# Fitting a nanobody to translation initiation factor 1A

The surface covered in this study is a patch of β-strands, loops and a little helix on translation initiation factor 1A from Thermoproteota. It offers a mixture of charged, aromatic and aliphatic side chains to the binder, a nanobody. All structures and outcomes below are computed predictions, and none has been checked by experiment.

Target sequence: MAKKKRRRRSYEESRELVLPGEGQVLCVVEEVIGADHVKVRCVDGATRVCRIPGKFRRRVWMNEGDVVLVVPWDFQPSKGDIVHRYSRDEVRKLIQQGLISQEFIESVGAF

Starting nanobody: EVQLQASGGGLVQPGGSLRLSCAASGISVSDYVMSWYRQAPGKQREVVATIRDDGSTMYQDSVEGRFTISRDMAKNTVYLQMNSLKPEDTAVYFCNARFLDPFNDQYWGQGTQVTVSS

Residues are numbered sequentially along each chain, not by an antibody scheme. Every swap is made in the binder, and each mutant is built on, and compared with, the best design so far.

In the starting complex, the binder's second complementarity-determining region (CDR2) meets two charges on the target's strands: binder R52 pairs with target D81, and binder D53 with target R51. Binder M58 lies over the target's W73, F75 and Q76, while framework residues V47 and Q60 also rest against F75. In CDR3, R98 forms a salt bridge with target D74, L100 leans on target D81, P102 sits against target V18 and H84, and N104 reaches target E22 and Q24.

## The loops facing the target's strands

Should V33I+F99Y be adopted, the target is predicted to be held more tightly. In CDR1, V33 has no steady partner, whereas isoleucine, one carbon larger, just reaches target D81. In CDR3, position 99 grazes target K55 with or without the added hydroxyl. Nearby, binder L100 gains contact with target V83, which suggests that CDR3 settles a little differently. This mutant alone cannot divide the credit between the swaps, and both are carried forward.

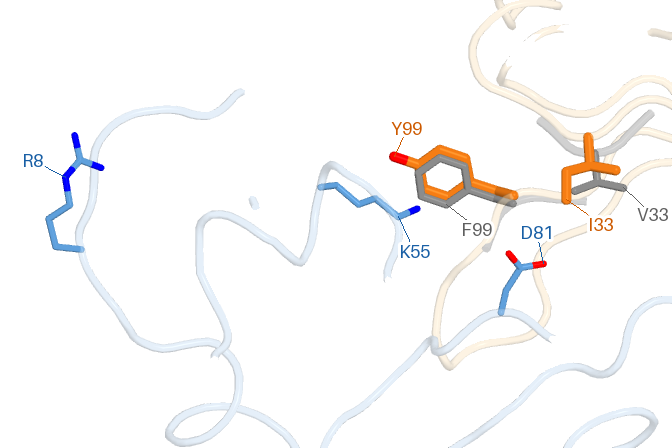
V33I+F99Y beside target R8, K55 and D81, with old side chains in gray, new ones in orange and target residues in blue. Each close-up shows one of several predicted models, with close polar atoms joined by dashes; the discussion ignores those that don't recur across predictions.

For R52G+Y99L, the predicted consequence for complex formation is a large loss. Binder R52 in CDR2 normally lies against target W73 and bridges to D81, despite the like charge of target R51 close by. Glycine can supply neither contact, and leucine removes the ring that grazes target K55. No reliable bound arrangement emerges. The missing arginine is a plausible cause, though not an isolated one, and neither swap is kept.

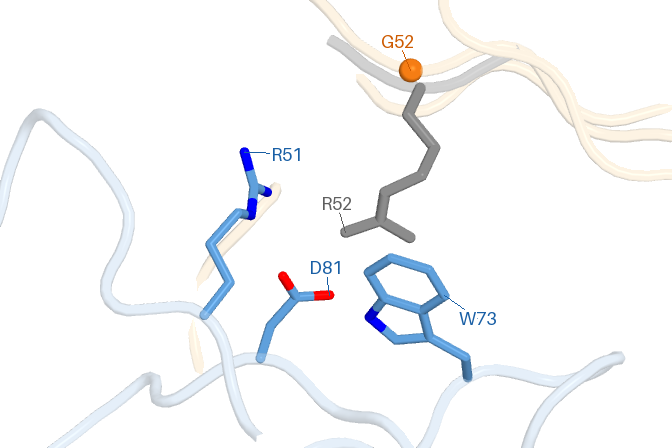
R52G near target R51, W73 and D81, with the mutant laid onto the earlier design's pose.

With Y59Q+L100E, the binder is expected to bind far less tightly. Y59 in CDR2 only brushes target F75, but L100 rests against target D81 and V83 and makes a backbone hydrogen bond to K55. Glutamate would bring a negative charge up to an aspartate and a nonpolar valine, a poor match for both. The mutant has no dependable placement on the target and is set aside.

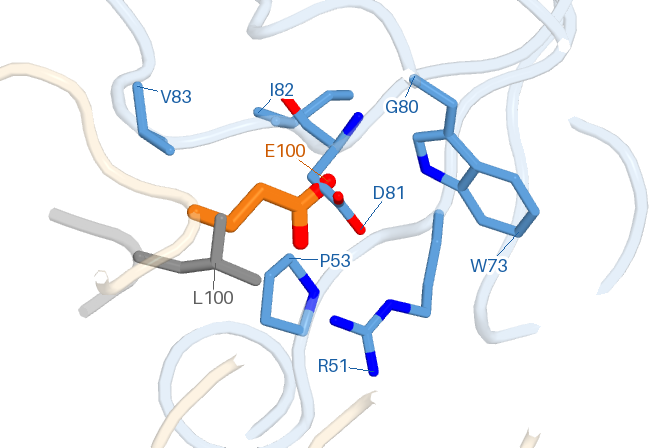
L100E superimposed on the earlier pose, among target residues including R51, D81 and V83.

Per the model, binding after Y59T+L100F moves sharply downward relative to the best design so far. T59 brushes target F75 much as tyrosine does. F100 keeps the contact with target D81 and adds R51 and P53, but the V83 contact and the hydrogen bond to K55 disappear. Elsewhere, binder M58 meets target Q76 and binder F103 meets target Y11. The larger ring may be displacing CDR3, although Y59T could also contribute. New contacts need not mean a better fit, and the mutant is dropped.

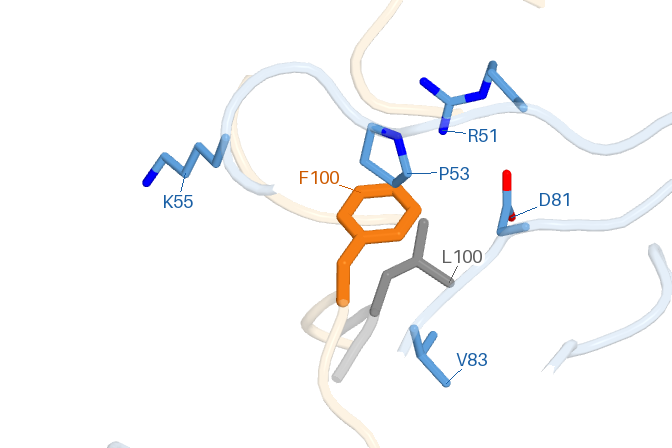
L100F with target R51, P53, K55, D81 and V83.

Should R98K+P102L be adopted, the predicted hold on the target becomes much weaker. In the best design so far, binder R98 no longer bridges to target D74 and merely skims V71. P102 does more, nestling against target V18 and H84 with a backbone hydrogen bond to Q24. Proline restricts the backbone, so leucine may cost CDR3 its shape while also adding bulk. The model cannot place this mutant with any certainty, and it is not retained.

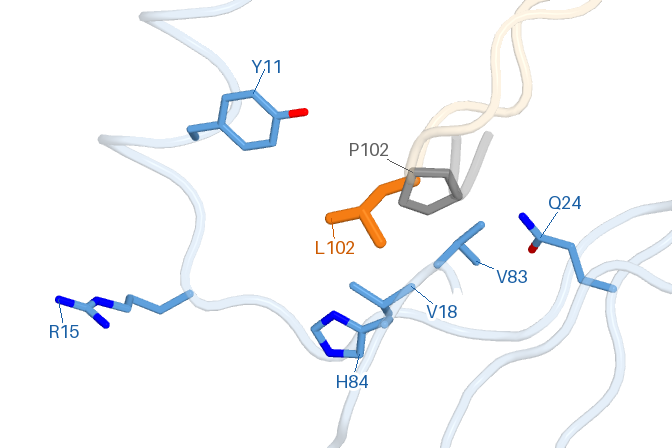
P102L among target residues including V18, Q24, V83 and H84.

## CDR2 and the target's aromatic and charged residues

M58W has a large loss as its predicted effect on complex formation. Methionine at this CDR2 position lies against both W73 and F75 of the target, and its flexible chain can mould itself to their rings. Tryptophan is also hydrophobic, but it is broad and rigid and probably does not fit the space. This single swap is enough to leave no credible bound structure, so methionine stays.

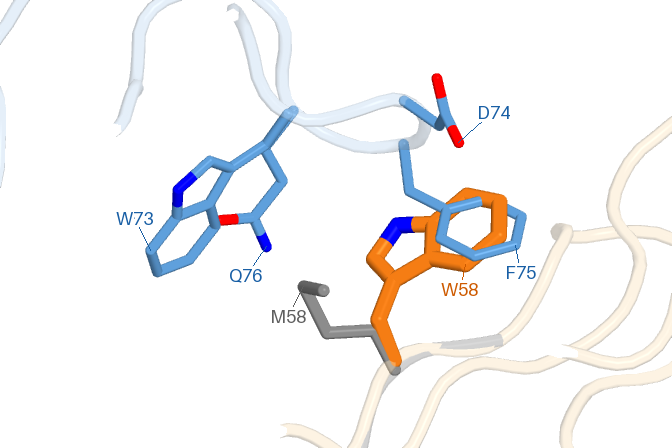
M58W overlaid on the earlier pose, beside target W73, D74, F75 and Q76.

With I33L+R52N, far weaker binding is expected. Leucine moves the branch point of the side chain that grazes target D81. Asparagine is shorter than arginine and uncharged, so it cannot form the salt bridge to D81 and offers target W73 less surface. As with glycine at position 52, the complex is left undefined, and the mutant is discarded.

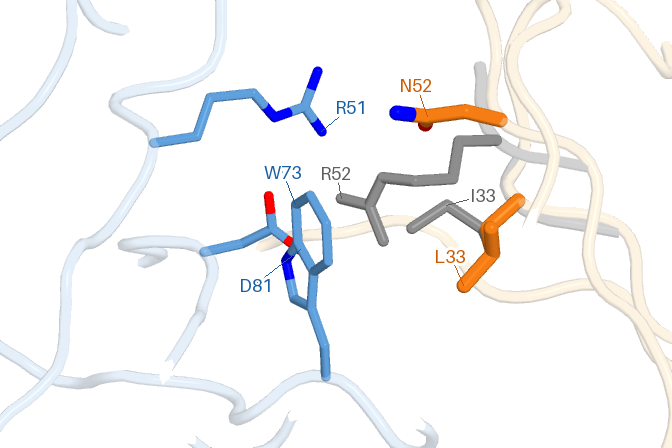
I33L+R52N on the earlier design's pose, with target R51, W73 and D81.

In the model, R52F+D101E shifts binding steeply downward. Phenylalanine might lie against target W73, but it has no charge to offer D81. In CDR3, D101 lightly touches target Q24, K55 and V83, and glutamate lengthens it while keeping its charge. No trustworthy complex results, and neither swap is kept. Three different replacements of R52 now coincide with large predicted losses, which suggests a need for arginine, although each comes with a second swap.

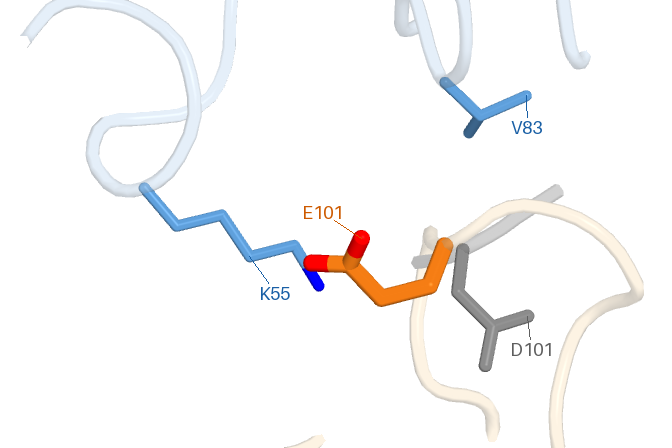
D101E beside target K55 and V83, shown on the earlier design's pose.

If D53E+D101Y is adopted, the target is predicted to be held far more weakly. Binder D53 forms the salt bridge to target R51, and glutamate preserves the charge but alters its reach. Tyrosine at 101 replaces a small acid near target K55 with a bulky neutral ring. Either change could disturb the fit, and the model offers no firm placement to distinguish them. Both aspartates remain.

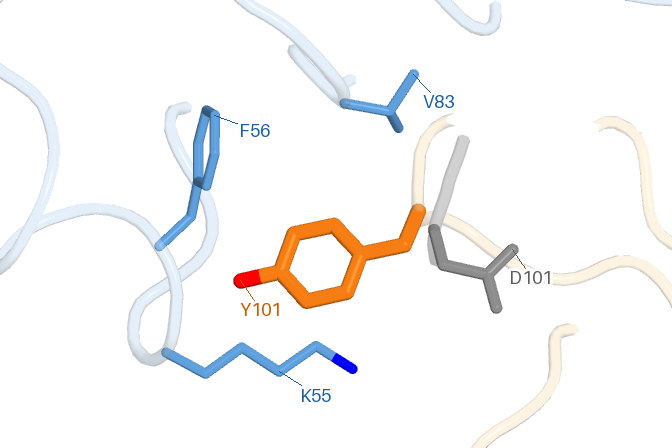
D101Y with target K55, F56 and V83.

## CDR3 and its neighbours

For Y99F, the predicted consequence is little or no difference. Tyrosine grazes target K55, whereas phenylalanine lies against target K4, so the hydroxyl seems dispensable. This mutant is also simply the starting nanobody with V33I alone, which points to isoleucine as the main source of the first predicted gain. The best design so far keeps Y99.

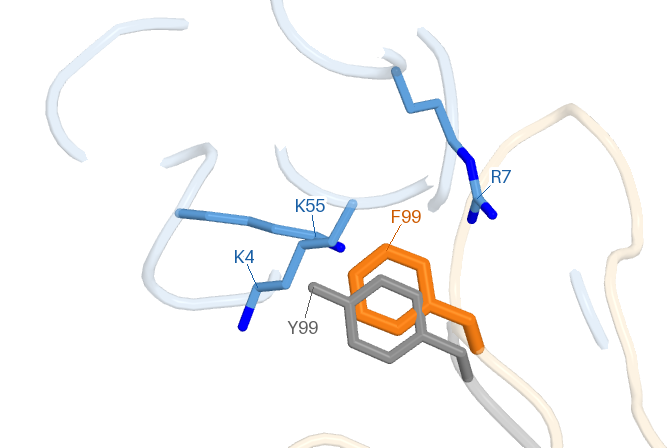
Y99F with target K4, R7 and K55.

With D53N+P102L, the binder is expected to bind much less tightly. Asparagine resembles aspartate in size but lacks the charge that pairs with target R51. Leucine again replaces the proline seated against target V18 and H84. Both mutants containing P102L lack a reliable bound structure, but D53N is a credible cause here too. The pair is set aside.

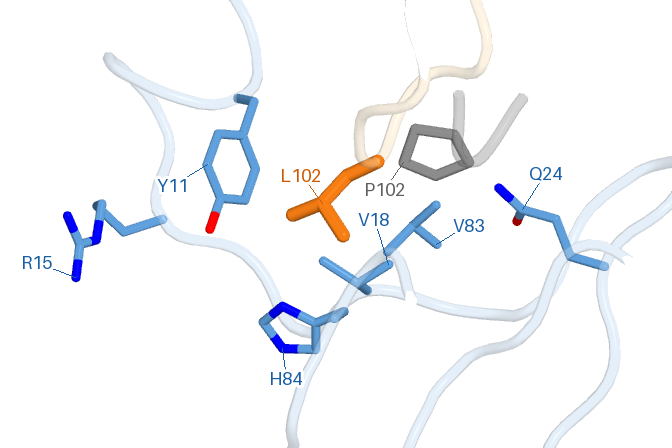
P102L beside target residues including Y11, V18, Q24 and H84.

Per the model, binding after I33T moves downward from the best design so far. Threonine is branched like isoleucine but is smaller and polar, and the light touch on target D81 vanishes. Valine makes no steady contact here either, so isoleucine probably helps by filling a little more space, perhaps supporting the neighbouring loops. I33 stays.

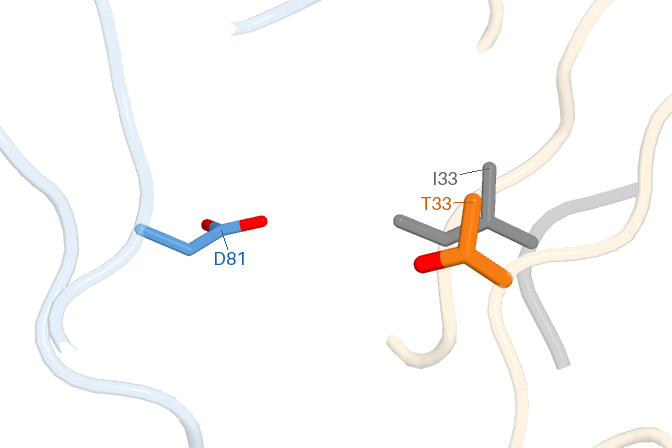
I33T and target D81.

Should T50I+L100R be adopted, the modelled grip on the target becomes far weaker. T50 in CDR2 only skims target F75, and isoleucine adds bulk there. Arginine at 100 might seem a good partner for target D81, but it would also lie near target R51 and K55 and take the place of the leucine against V83. The mutant finds no dependable position and is dropped. Acidic, aromatic and basic replacements of L100 all accompany large predicted losses, though none is tested alone.

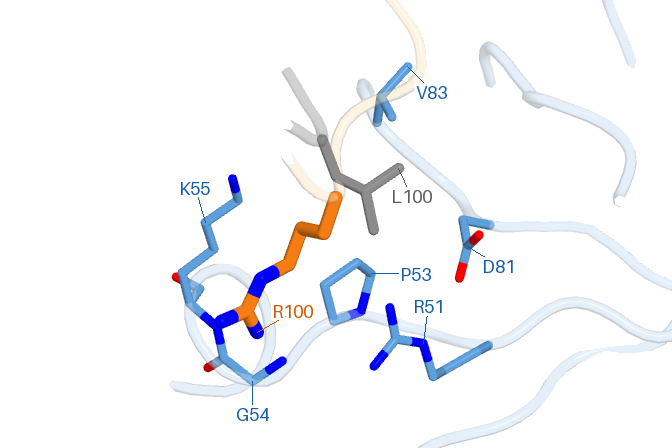
L100R laid onto the earlier pose, among target residues including R51, K55, D81 and V83.

R98F+Y99D carries a large predicted loss in complex formation. The original CDR3 side chains make only glancing contacts, R98 with target V71 and Y99 with target K55, and these do not explain why no convincing complex is found. Exchanging a positive charge for a ring, and the next ring for a negative charge, may reshape the loop. Neither swap is carried forward.

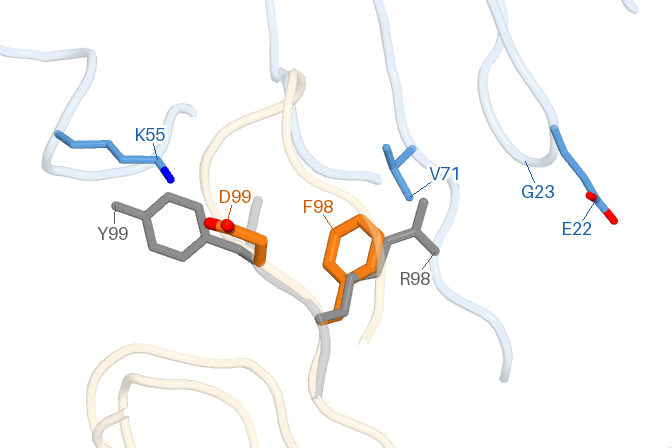
R98F+Y99D on the earlier design's pose, with target E22, G23, K55 and V71.

## The rim of the interface

With R98K+F103Y, the binder is expected to bind more tightly. K98 gives up the faint contact with target V71. Position 103, also in CDR3, goes from brushing target Q24 to lying against target R9, and binder N104 gains a hydrogen bond to Q24. A tyrosine ring suits an arginine neighbour, but neither swap can be credited alone. Since lysine is tolerated here, P102L becomes the likelier cause of the loss predicted for R98K+P102L. R98K+F103Y joins the best design so far.

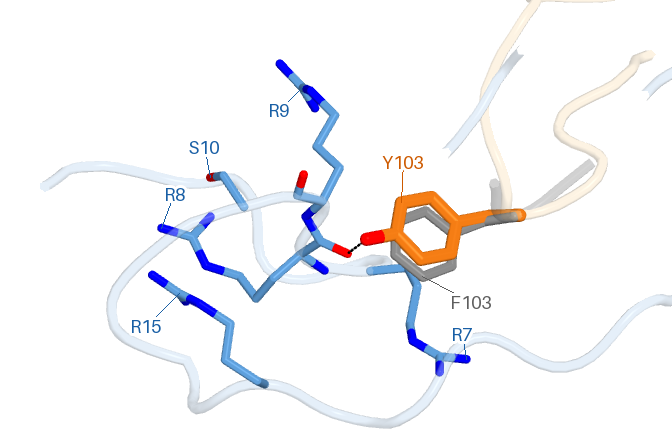
F103Y with target R7, R8, R9, S10 and R15.

After N104G, modelled binding moves downward. This CDR3 asparagine forms hydrogen bonds to the backbone of target E22 and to Q24, and it also rests against Q24. Glycine retains only a faint touch on Q24. The lost amide probably accounts for the decline, perhaps along with added loop flexibility, so N104 is kept.

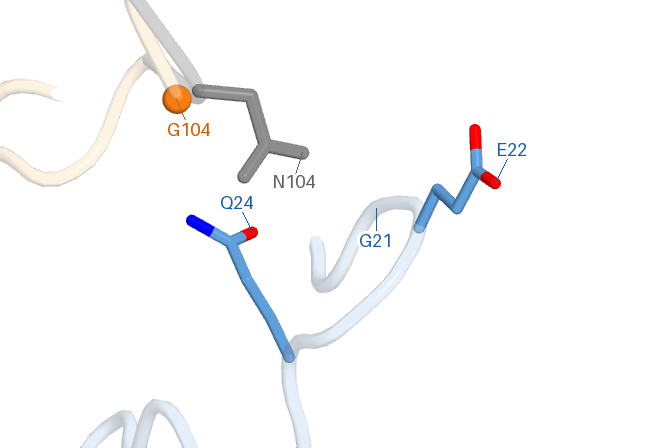
N104G with target G21, E22 and Q24.

Should S56L be adopted, the target is predicted to be held more tightly. Serine at this CDR2 position has no steady target contact, whereas leucine reaches target W73, a ring already flanked by binder R52 and M58. Covering more of this hydrophobic surface is the likely benefit, and the swap is carried forward.

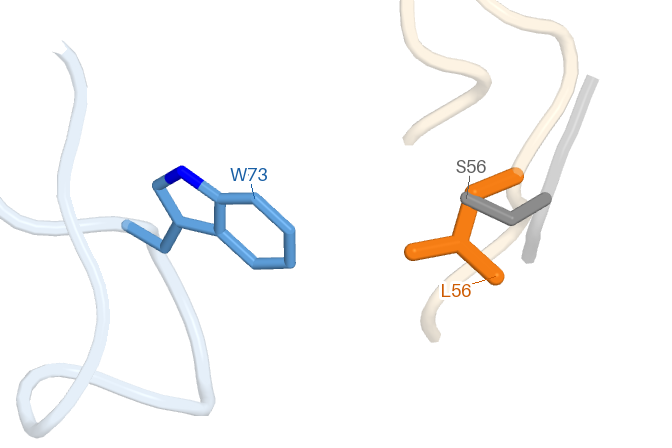
S56L and target W73.

## The complete interface

The best design overall carries V33I+S56L+R98K+F99Y+F103Y. It is predicted to bind far better than the starting nanobody, and the model places it on the target with confidence. The contact between binder Y103 and target R9 is not prominent in this final complex, while both hydrogen bonds of N104 persist.

Final nanobody: EVQLQASGGGLVQPGGSLRLSCAASGISVSDYIMSWYRQAPGKQREVVATIRDDGLTMYQDSVEGRFTISRDMAKNTVYLQMNSLKPEDTAVYFCNAKYLDPYNDQYWGQGTQVTVSS

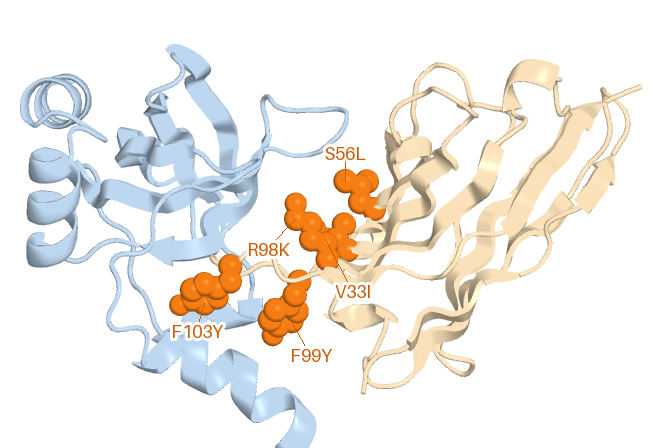
The final complex, with the target in pale blue, the binder in pale orange and side chains that differ from the start as orange spheres.

The predictions favor a binder that covers the target's W73 and F75 with aliphatic side chains, namely leucine at 56 and flexible methionine at 58, supported by framework V47 and Q60. They favor complementary charges on the strands, with binder R52 facing target D81 and binder D53 facing target R51, and isoleucine at 33 close by. In CDR3, they favor leucine at 100 against target D81 and V83, proline at 102 against V18, and an amide at 104 for hydrogen bonds to E22 and Q24. Either phenylalanine or tyrosine serves at 99, and K98 with Y103 is favored as a pair.

The clearest things to avoid, each tested alone, are tryptophan at 58, threonine at 33 and glycine at 104. The paired swaps also argue, less directly, against replacing R52, D53, D101 or P102, and against putting a charge or a ring at 100. The predicted gains come from modest changes around these central contacts that leave their side chains in place.